Side chains at the interface of a nanobody and a bacterial nucleotidyl transferase domain protein

Our target is a bacterial polymerase nucleotidyl transferase domain-containing protein. Its sequence, which may cover just one domain, is: MPVGKKQVNQYLKAYINRLTTDLSPCKVILYGSLAKDTYRLGESDIDLLVVSKKFEAMDEDERFDYLYKKTTGFPLDWHVYGLTPKEAANISPLNTLSEALRTGKILVE

The binder is a nanobody of 122 residues, and it starts as: QVQLQESGGGSVQPGGSLTLSCAASGYTISDYYNGWFRQAPGKENEGVAAINGKTGSTTYADSVKGRFTISRDNAKDTVYLRMNSLKPEDTAIYYCASFKYDEDTLKLYYYWGQGTQVTVSS

Predicted structure:
Amino acid sequence: MPVGKKQVNQYLKAYINRLTTDLSPCKVILYGSLAKDTYRLGESDIDLLVVSKKFEAMDEDERFDYLYKKTTGFPLDWHVYGLTPKEAANISPLNTLSEALRTGKILVE
Amino acid sequence: QVQLQESGGGSVQPGGSLTLSCAASGYTISDYYNGWFRQAPGKENEGVAAINGKTGSTTYADSVKGRFTISRDNAKDTVYLRMNSLKPEDTAIYYCASFKYDEDTLKLYYYWGQGTQVTVSS
């Protein structure tokens, strides 16, 4: 079975499809090494920021549990954060997630 | 037309002080999250300090806490960075920037200045 960046991309697409089923309308942003083409198989994280009003009904722990439960079957090193649009609007530009909003690769909008 | 113009950069000895200014035109800083970033040679861009134009809430990088103070004057649409107890590791090009994330459209608006050099050396 081939192991490589193509399979990473397949898992990423499948994960995003799973998220958008529940969370649309939403914005999904890829950042970190995969977005910068410096990703290393087996070492690097998959960094995602998901923005959806659906997170208004979830606290921080519920968002974490939801987002990580949805990774089942896709064995990558997932680092996924969920914000509401209001939270995204009030985050300090010194925060890493603000940088993700500015410079990340938009996968869903 | 939007513009951000930094001023106040220069050379100073370790332990010295400088105040940077960022004059905004074409928009109202009170609607934006305003901040300072810096980039030293061979290093990545680093957030230094930010101030919410509406609320006045501030954040600082750990490396500058207690030495740097961000402030703004909404009537002049100007953001300031008072830098005390400067160290050689503070040497960088300093950029001011303003950011607004629209809750309804999920669109990000942002503006950057051209940068001003701060050099700390004996």

Numbering runs sequentially along each chain, with no antibody scheme. The site on the target includes a loop from Ile91 to Leu94, the helical residues Pro85, Lys86, Ala88, Ala89, Asn90, Leu101 and Arg102, the strand residues Lys27 and Val51, and the loop residues Pro25 and Cys26.

The nanobody meets target Ile91 to Pro93 with residues from CDR1, CDR2 and the framework, while CDR3 stretches from there across the helices to target Lys27. All structures and binding outcomes here are computed predictions, and none is a measurement. Each candidate makes one swap in the template, meaning the best nanobody so far.

Does A50S, in CDR2, bring about stronger binding than that of the starting template?

Result: No, predicted binding weakens. Binder Ala50 rests against target Pro93. Serine keeps that contact and hydrogen bonds to target Ser92, but binder Thr59 loses its own bond to Ser92, while binder Tyr33 gains one to the backbone of target Asn90. The new bonds may not repay the lost one and the cost of putting a hydroxyl beside a nonpolar ring.

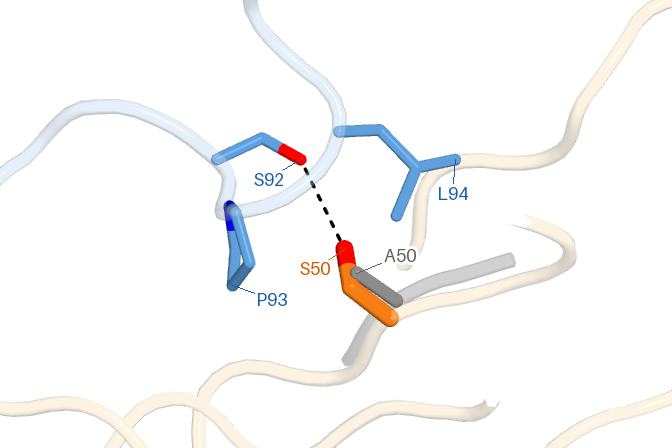
A50S beside target Ser92, Pro93 and Leu94, with the old side chain gray, the new one orange and target residues blue. Throughout, dashed lines are the polar contacts of just the one model drawn; the text follows the consensus of the predictions, so the two can differ.

How would you categorise F99W, in CDR3: affinity-enhancing, affinity-reducing or affinity-neutral?

Result: Strongly affinity-reducing, by prediction. Binder Phe99 lies against target Pro93 and Arg102. With tryptophan, the nanobody cannot be placed reliably, so there are no new contacts to read. The larger ring may be hard to accommodate.

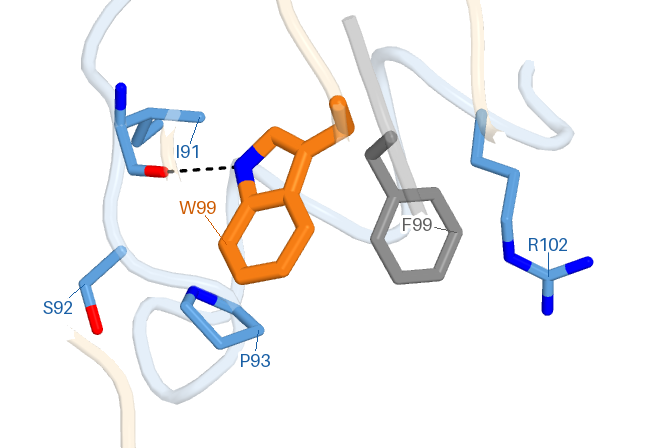
F99W with target Ile91, Ser92, Pro93 and Arg102.

Consider T59M, in CDR2. Does it raise, lower or preserve binding?

Result: It lowers predicted binding sharply. Binder Thr59 touches target Ser92 and hydrogen bonds to it. Methionine is longer and has no hydroxyl. Either difference could matter, but the modelled complex is too uncertain to say which.

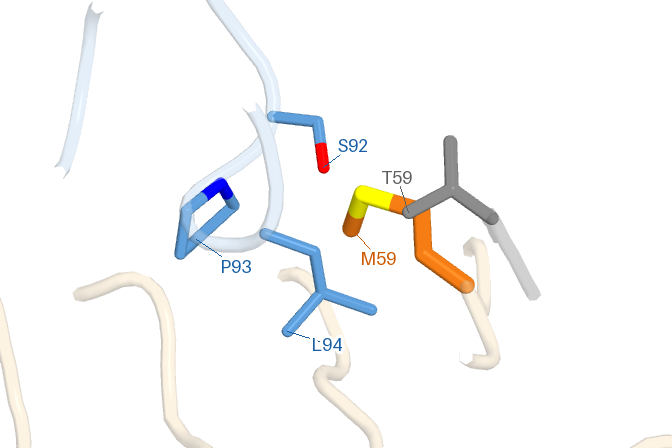
T59M with target Ser92, Pro93 and Leu94.

Does F99P, back in CDR3, give stronger binding than the template has?

Result: No, predicted binding is far weaker. No dependable arrangement of the two proteins emerges. Proline probably cannot cover target Pro93 and Arg102 as the phenyl ring does, and it also constrains the backbone at the base of CDR3.

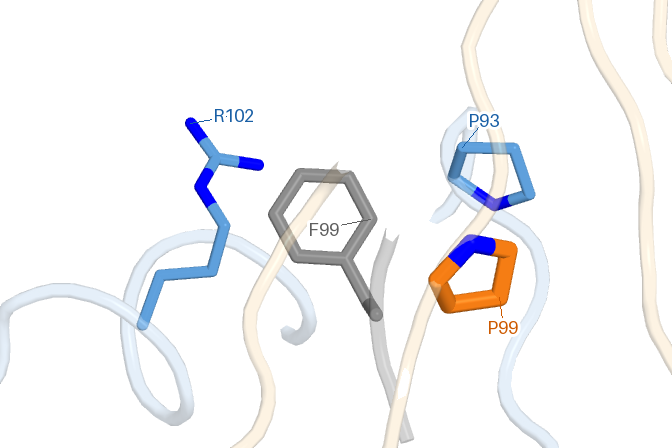
F99P with target Pro93 and Arg102.

Is Y110E, late in CDR3, affinity-enhancing, affinity-reducing or affinity-neutral?

Result: Affinity-enhancing in the prediction, and this candidate becomes the template. Binder Tyr110 has no consistent contact with the target, and Glu110 only grazes target Arg102. An acid near an arginine suggests charge attraction, but so faint a contact explains little. The benefit may instead come from exchanging an idle aromatic ring for a smaller polar group.

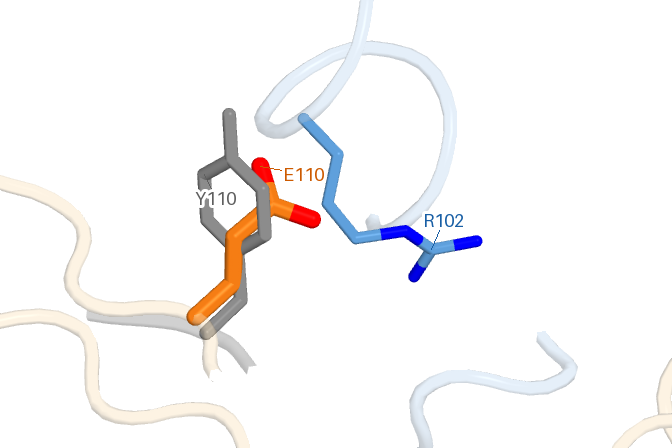
Y110E with target Arg102.

Consider Y101F, also in CDR3. Does removing a hydroxyl raise, lower or preserve binding?

Result: It raises predicted binding, so the template now carries both Y110E and Y101F. Binder Tyr101 sits against target Val51, Ala88, Ala89 and Leu101. Phenylalanine keeps these and adds target Pro85. Nearby, binder Leu106 gains contact with target Cys26, and binder Leu108 with target Leu101. The side chains around the ring are nonpolar, so it plausibly settles better without a polar tip.

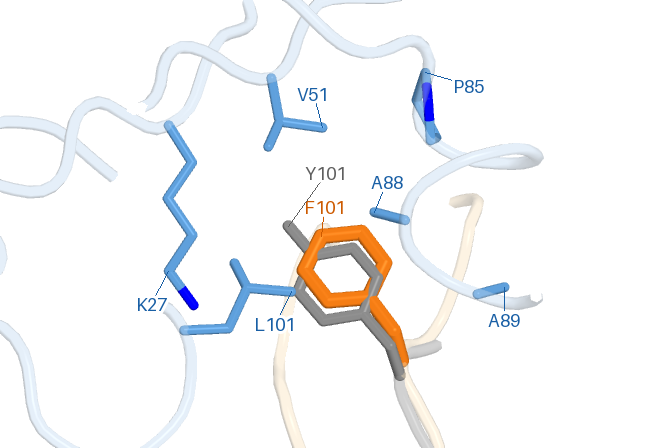
Y101F with target Val51, Pro85, Ala88, Ala89 and Leu101.

On this new template, does F99W bring about stronger binding?

Result: No, predicted binding weakens, though less drastically than before. This time the complex can be read. Binder Trp99 retains the contacts of Phe99 with target Pro93 and Arg102 and also reaches target Leu101. Binder Phe101 picks up target Lys27, and binder Glu110 forms a salt bridge with target Arg102. These gains do not explain the decline, although crowding by the larger ring might.

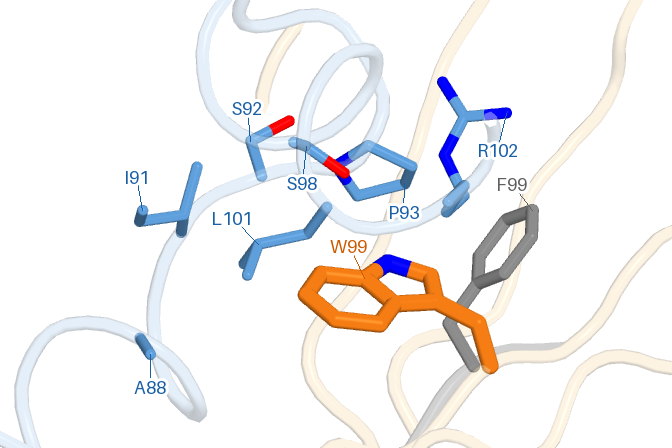
F99W on the updated template, with target Pro93, Leu101, Arg102 and their neighbours.

Where does the CDR3 swap L108K belong: affinity-enhancing, affinity-reducing or affinity-neutral?

Result: Strongly affinity-reducing, as modelled. Binder Leu108 leans on target Leu101 and Arg102. Lysine instead hydrogen bonds to their backbone, and binder Phe101 gains target Lys27. The bonds seem a poor substitute for nonpolar packing, and a positive charge near Arg102 may add a penalty.

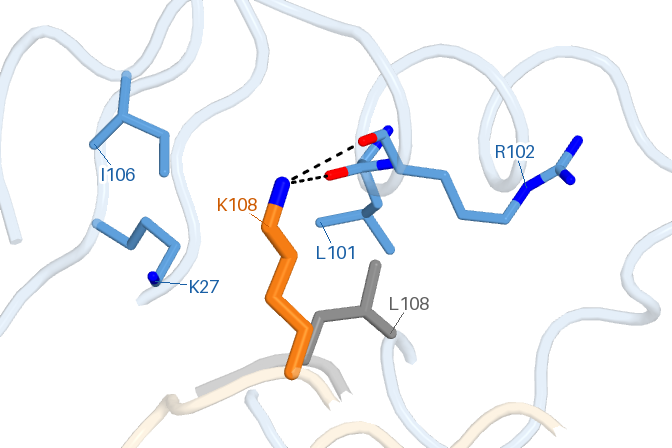
L108K with target Lys27, Leu101, Arg102 and Ile106.

Consider E103W, in the middle of CDR3. Does it raise, lower or preserve binding?

Result: It lowers predicted binding greatly. Binder Glu103 lies along target Pro85, Lys86 and Ala89. Tryptophan leaves Lys86, makes a backbone hydrogen bond to target Lys27, and covers target Lys27, Val51, Pro85, Ala88, Ala89 and Leu101. Binder Phe101 loses Val51, Pro85 and Ala88, while binder Leu106 now meets target Ile106 and Glu109. The new ring appears to compete for the patch that Phe101 occupies, rearranging the loop.

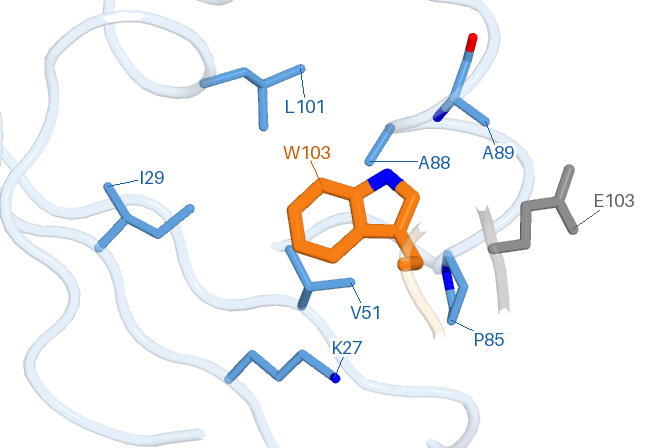
E103W, the old binder laid onto the new pose, with target Lys27, Val51, Pro85, Ala88, Ala89 and Leu101.

Does L106Y, further along CDR3, bring about stronger binding?

Result: No; predicted binding roughly matches the template, which stays as it is. Binder Leu106 contacts target Cys26, Lys27 and Pro85, with a backbone hydrogen bond to Lys27. Tyrosine keeps all this, adds target Val51 and Ser52, and hydrogen bonds to the backbone of target Pro25 and Lys53. The additions bring no evident benefit, perhaps because the polar groups must give up water to make them.

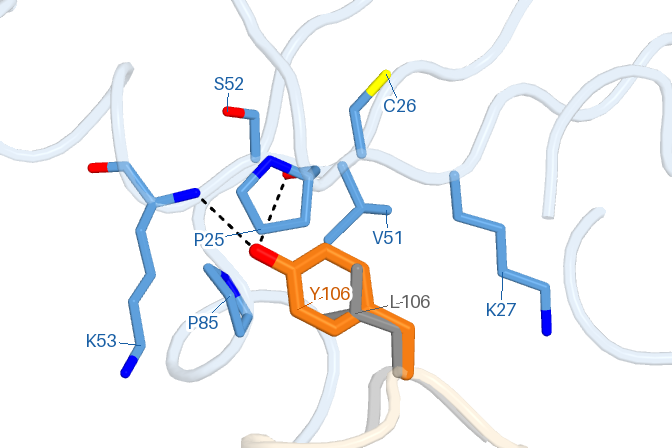
L106Y with target Pro25, Cys26, Lys27, Val51, Ser52, Lys53 and Pro85.

How would you categorise E110S: affinity-enhancing, affinity-reducing or affinity-neutral?

Result: Affinity-neutral by prediction, so binder Glu110 stays. In the current template it rests against target Arg102, which serine only brushes. Losing both the charge and most of the contact makes little difference, which argues against an essential charge pair.

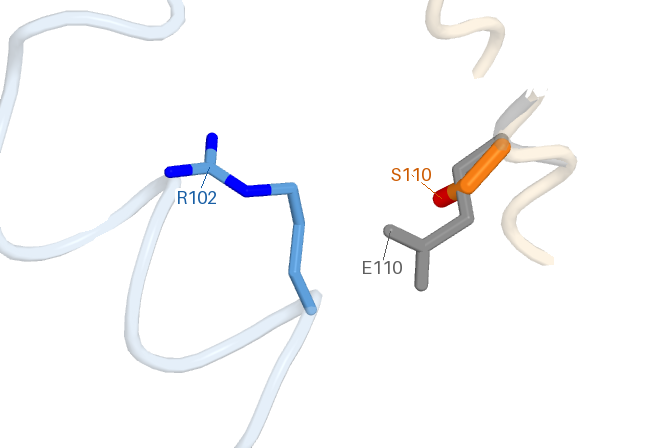
E110S with target Arg102.

Consider F101G. Does it raise, lower or preserve binding?

Result: It lowers predicted binding steeply. Glycine gives up the ring's contacts with target Val51, Pro85, Ala88, Ala89 and Leu101, making just a backbone-to-backbone hydrogen bond with Ala89. The effects spread: binder Thr59, Phe99 and Leu106 lose their packing against target Ser92, Arg102 and Cys26, respectively. Binder Phe37 and Thr59 now touch target Leu94, and binder Leu106 touches target Val51. The ring probably both fills its patch and positions the rest of the interface.

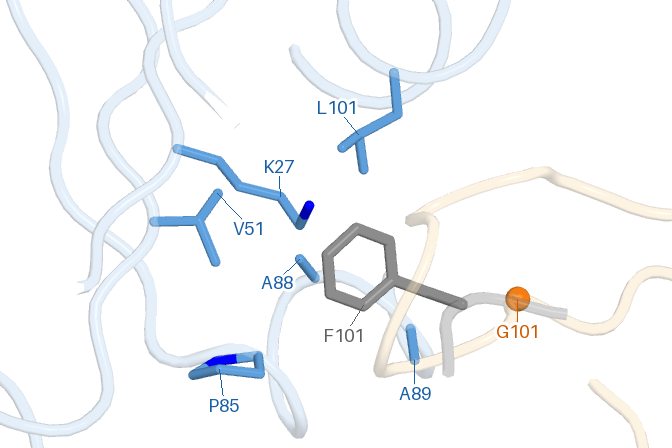
F101G with target Val51, Pro85, Ala88, Ala89 and Leu101.

Does F99G bring about stronger binding than that of the template?

Result: No, predicted binding is much weaker, and the nanobody's position becomes uncertain. Glycine has no side chain to lay against target Pro93 and Arg102, so it likely leaves a gap and may also loosen CDR3.

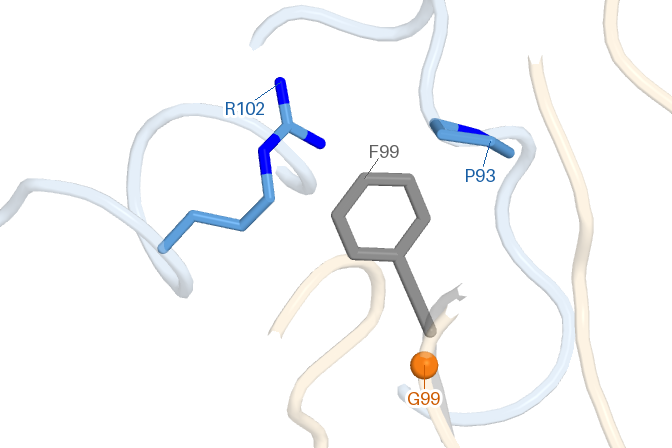
F99G, the variant laid onto the earlier design's pose, with target Pro93 and Arg102.

Turning to CDR1, is Y33P affinity-enhancing, affinity-reducing or affinity-neutral?

Result: Affinity-neutral, as computed, and the template is unchanged. Binder Tyr33 spans target Asn90 to Pro93, whereas proline reaches only Pro93. Binder Thr59 also loses its packing against target Ser92, but binder Asn52 gains a hydrogen bond to the backbone of target Asn90. That bond may compensate, or the tyrosine may contribute less than its broad footprint suggests.

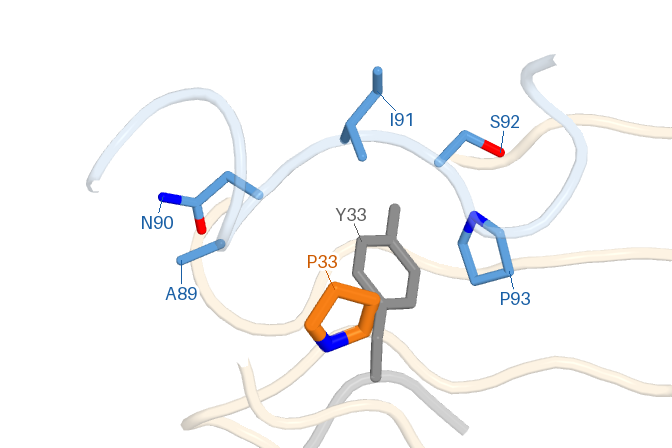
Y33P with target Ala89, Asn90, Ile91, Ser92 and Pro93.

Consider E110Q. Does turning the acid into an amide raise, lower or preserve binding?

Result: It preserves predicted binding, and the swap is not carried forward. Like glutamate, binder Gln110 lies against target Arg102, and it adds a hydrogen bond to that residue's backbone. Again the negative charge looks dispensable.

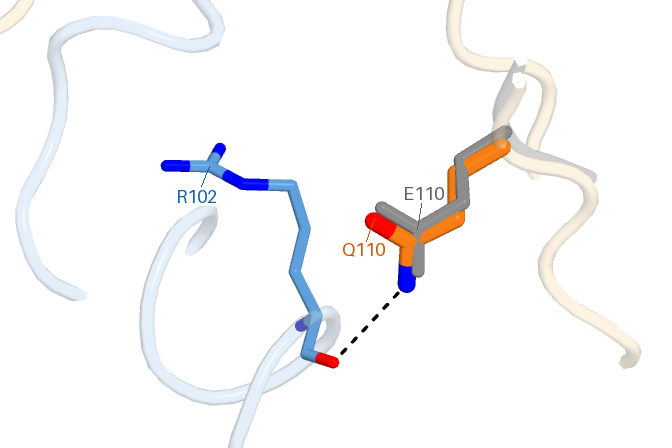
E110Q with target Arg102.

Does E103Y give stronger binding than the template has?

Result: No, predicted binding falls a long way. Binder Tyr103 keeps target Pro85 but trades Lys86 and Ala89 for Lys27 and Val51, with a backbone hydrogen bond to Lys27. Binder Phe101 loses target Val51, Pro85 and Ala89, while binder Phe37 gains target Leu94 and binder Leu106 gains target Ile106. As with tryptophan, an aromatic ring here seems to unseat Phe101.

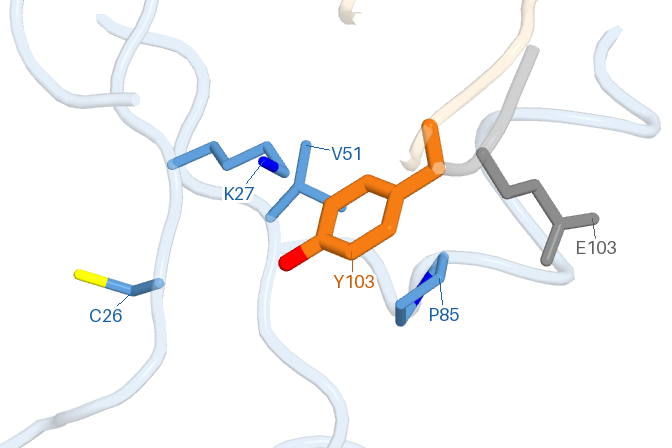
E103Y, the old binder laid onto the new pose, with target Cys26, Lys27, Val51 and Pro85.

Where does L106F belong: affinity-enhancing, affinity-reducing or affinity-neutral?

Result: Affinity-neutral in the prediction, so leucine remains. Binder Phe106 meets the same target residues, Cys26, Lys27 and Pro85, and keeps the backbone hydrogen bond to Lys27. Leucine, tyrosine and phenylalanine all supply these contacts, which may be why they fare alike.

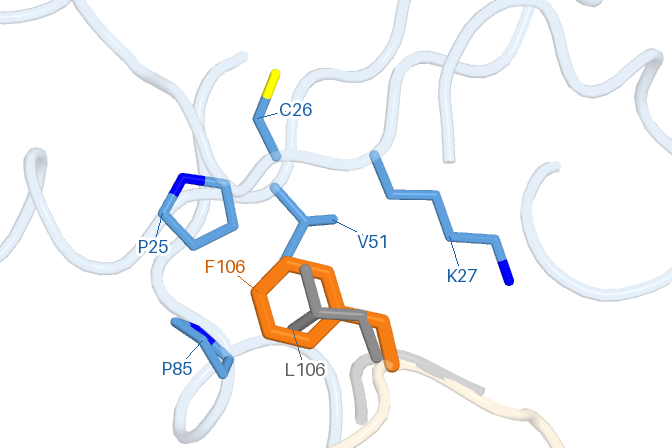
L106F with target Pro25, Cys26, Lys27, Val51 and Pro85.

Consider E110D. Does a shorter acid raise, lower or preserve binding?

Result: It preserves predicted binding, and the template keeps glutamate. Binder Asp110 loses the contact with target Arg102 and finds no lasting replacement. Since serine, glutamine and aspartate all do about as well as glutamate, the earlier gain more likely reflects removing tyrosine than any particular bond to the arginine.

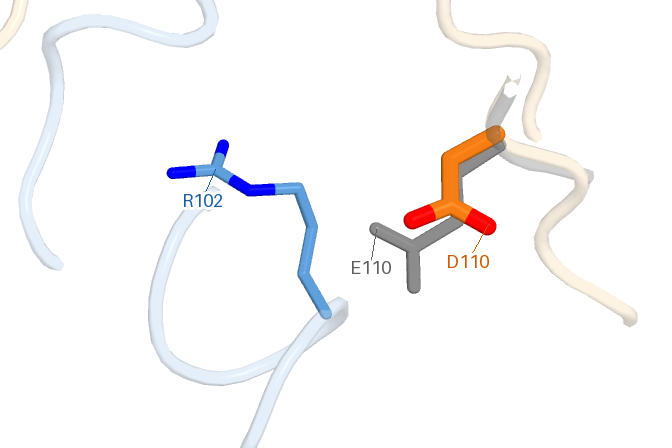
E110D with target Arg102.

Does F99I bring about stronger binding than that of the template?

Result: No; predicted binding is about level, and binder Phe99 stays. Isoleucine maintains the contacts with target Pro93 and Arg102, and binder Phe101 gains target Lys27. Taken with glycine, proline and tryptophan, this suggests that the position needs a hydrophobic side chain of suitable size, aromatic or not.

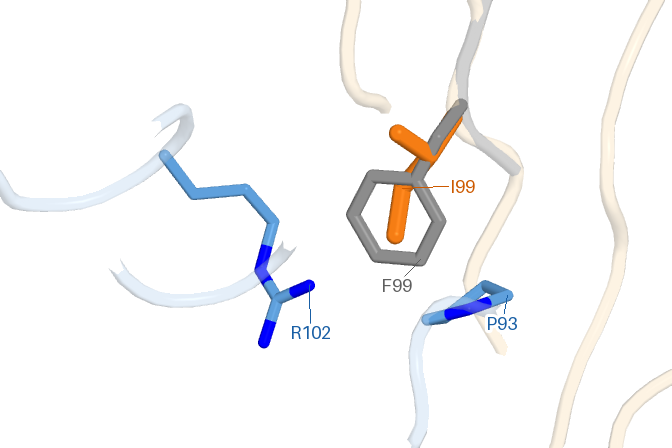
F99I with target Pro93 and Arg102.

The best design overall carries Y101F and Y110E. It is predicted to bind far better than the starting nanobody, and its interface is modelled with confidence. Its sequence is: QVQLQESGGGSVQPGGSLTLSCAASGYTISDYYNGWFRQAPGKENEGVAAINGKTGSTTYADSVKGRFTISRDNAKDTVYLRMNSLKPEDTAIYYCASFKFDEDTLKLYEYWGQGTQVTVSS

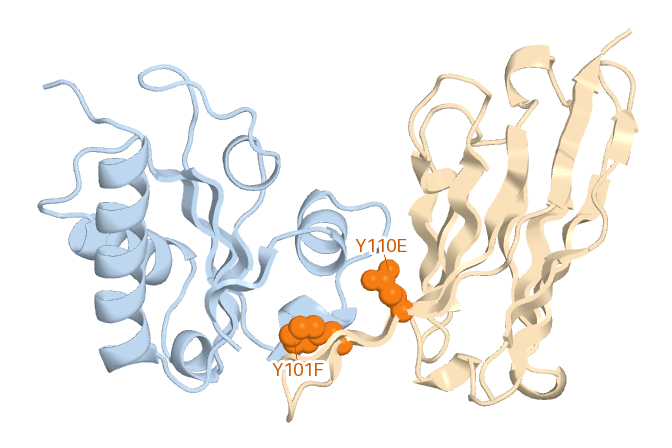
The whole final complex, target pale blue and binder pale orange, with binder Phe101 and Glu110 as orange spheres.

So what does this target want from a binder? The predictions favor well-fitted nonpolar side chains in CDR3. Binder position 101 does best with phenylalanine on target Val51, Pro85, Ala88, Ala89 and Leu101. Position 99 takes phenylalanine or isoleucine against target Pro93 and Arg102, and position 108 prefers leucine to lysine against target Leu101 and Arg102. Beside target Ser92 and Pro93, binder Ala50 and Thr59 are favored, though each is compared with only one alternative.

There is more freedom elsewhere in the binder. Position 106 accepts leucine, phenylalanine or tyrosine, position 33 accepts tyrosine or proline, and position 110 accepts glutamate, aspartate, glutamine or serine.

The predictions advise against glycine at binder position 99 or 101, proline or tryptophan at 99, and tyrosine at 110. They also favor keeping binder Glu103 over an aromatic ring that intrudes on the patch held by Phe101. Extra contacts and hydrogen bonds do not by themselves improve predicted binding here, so ask of each new one what it displaces.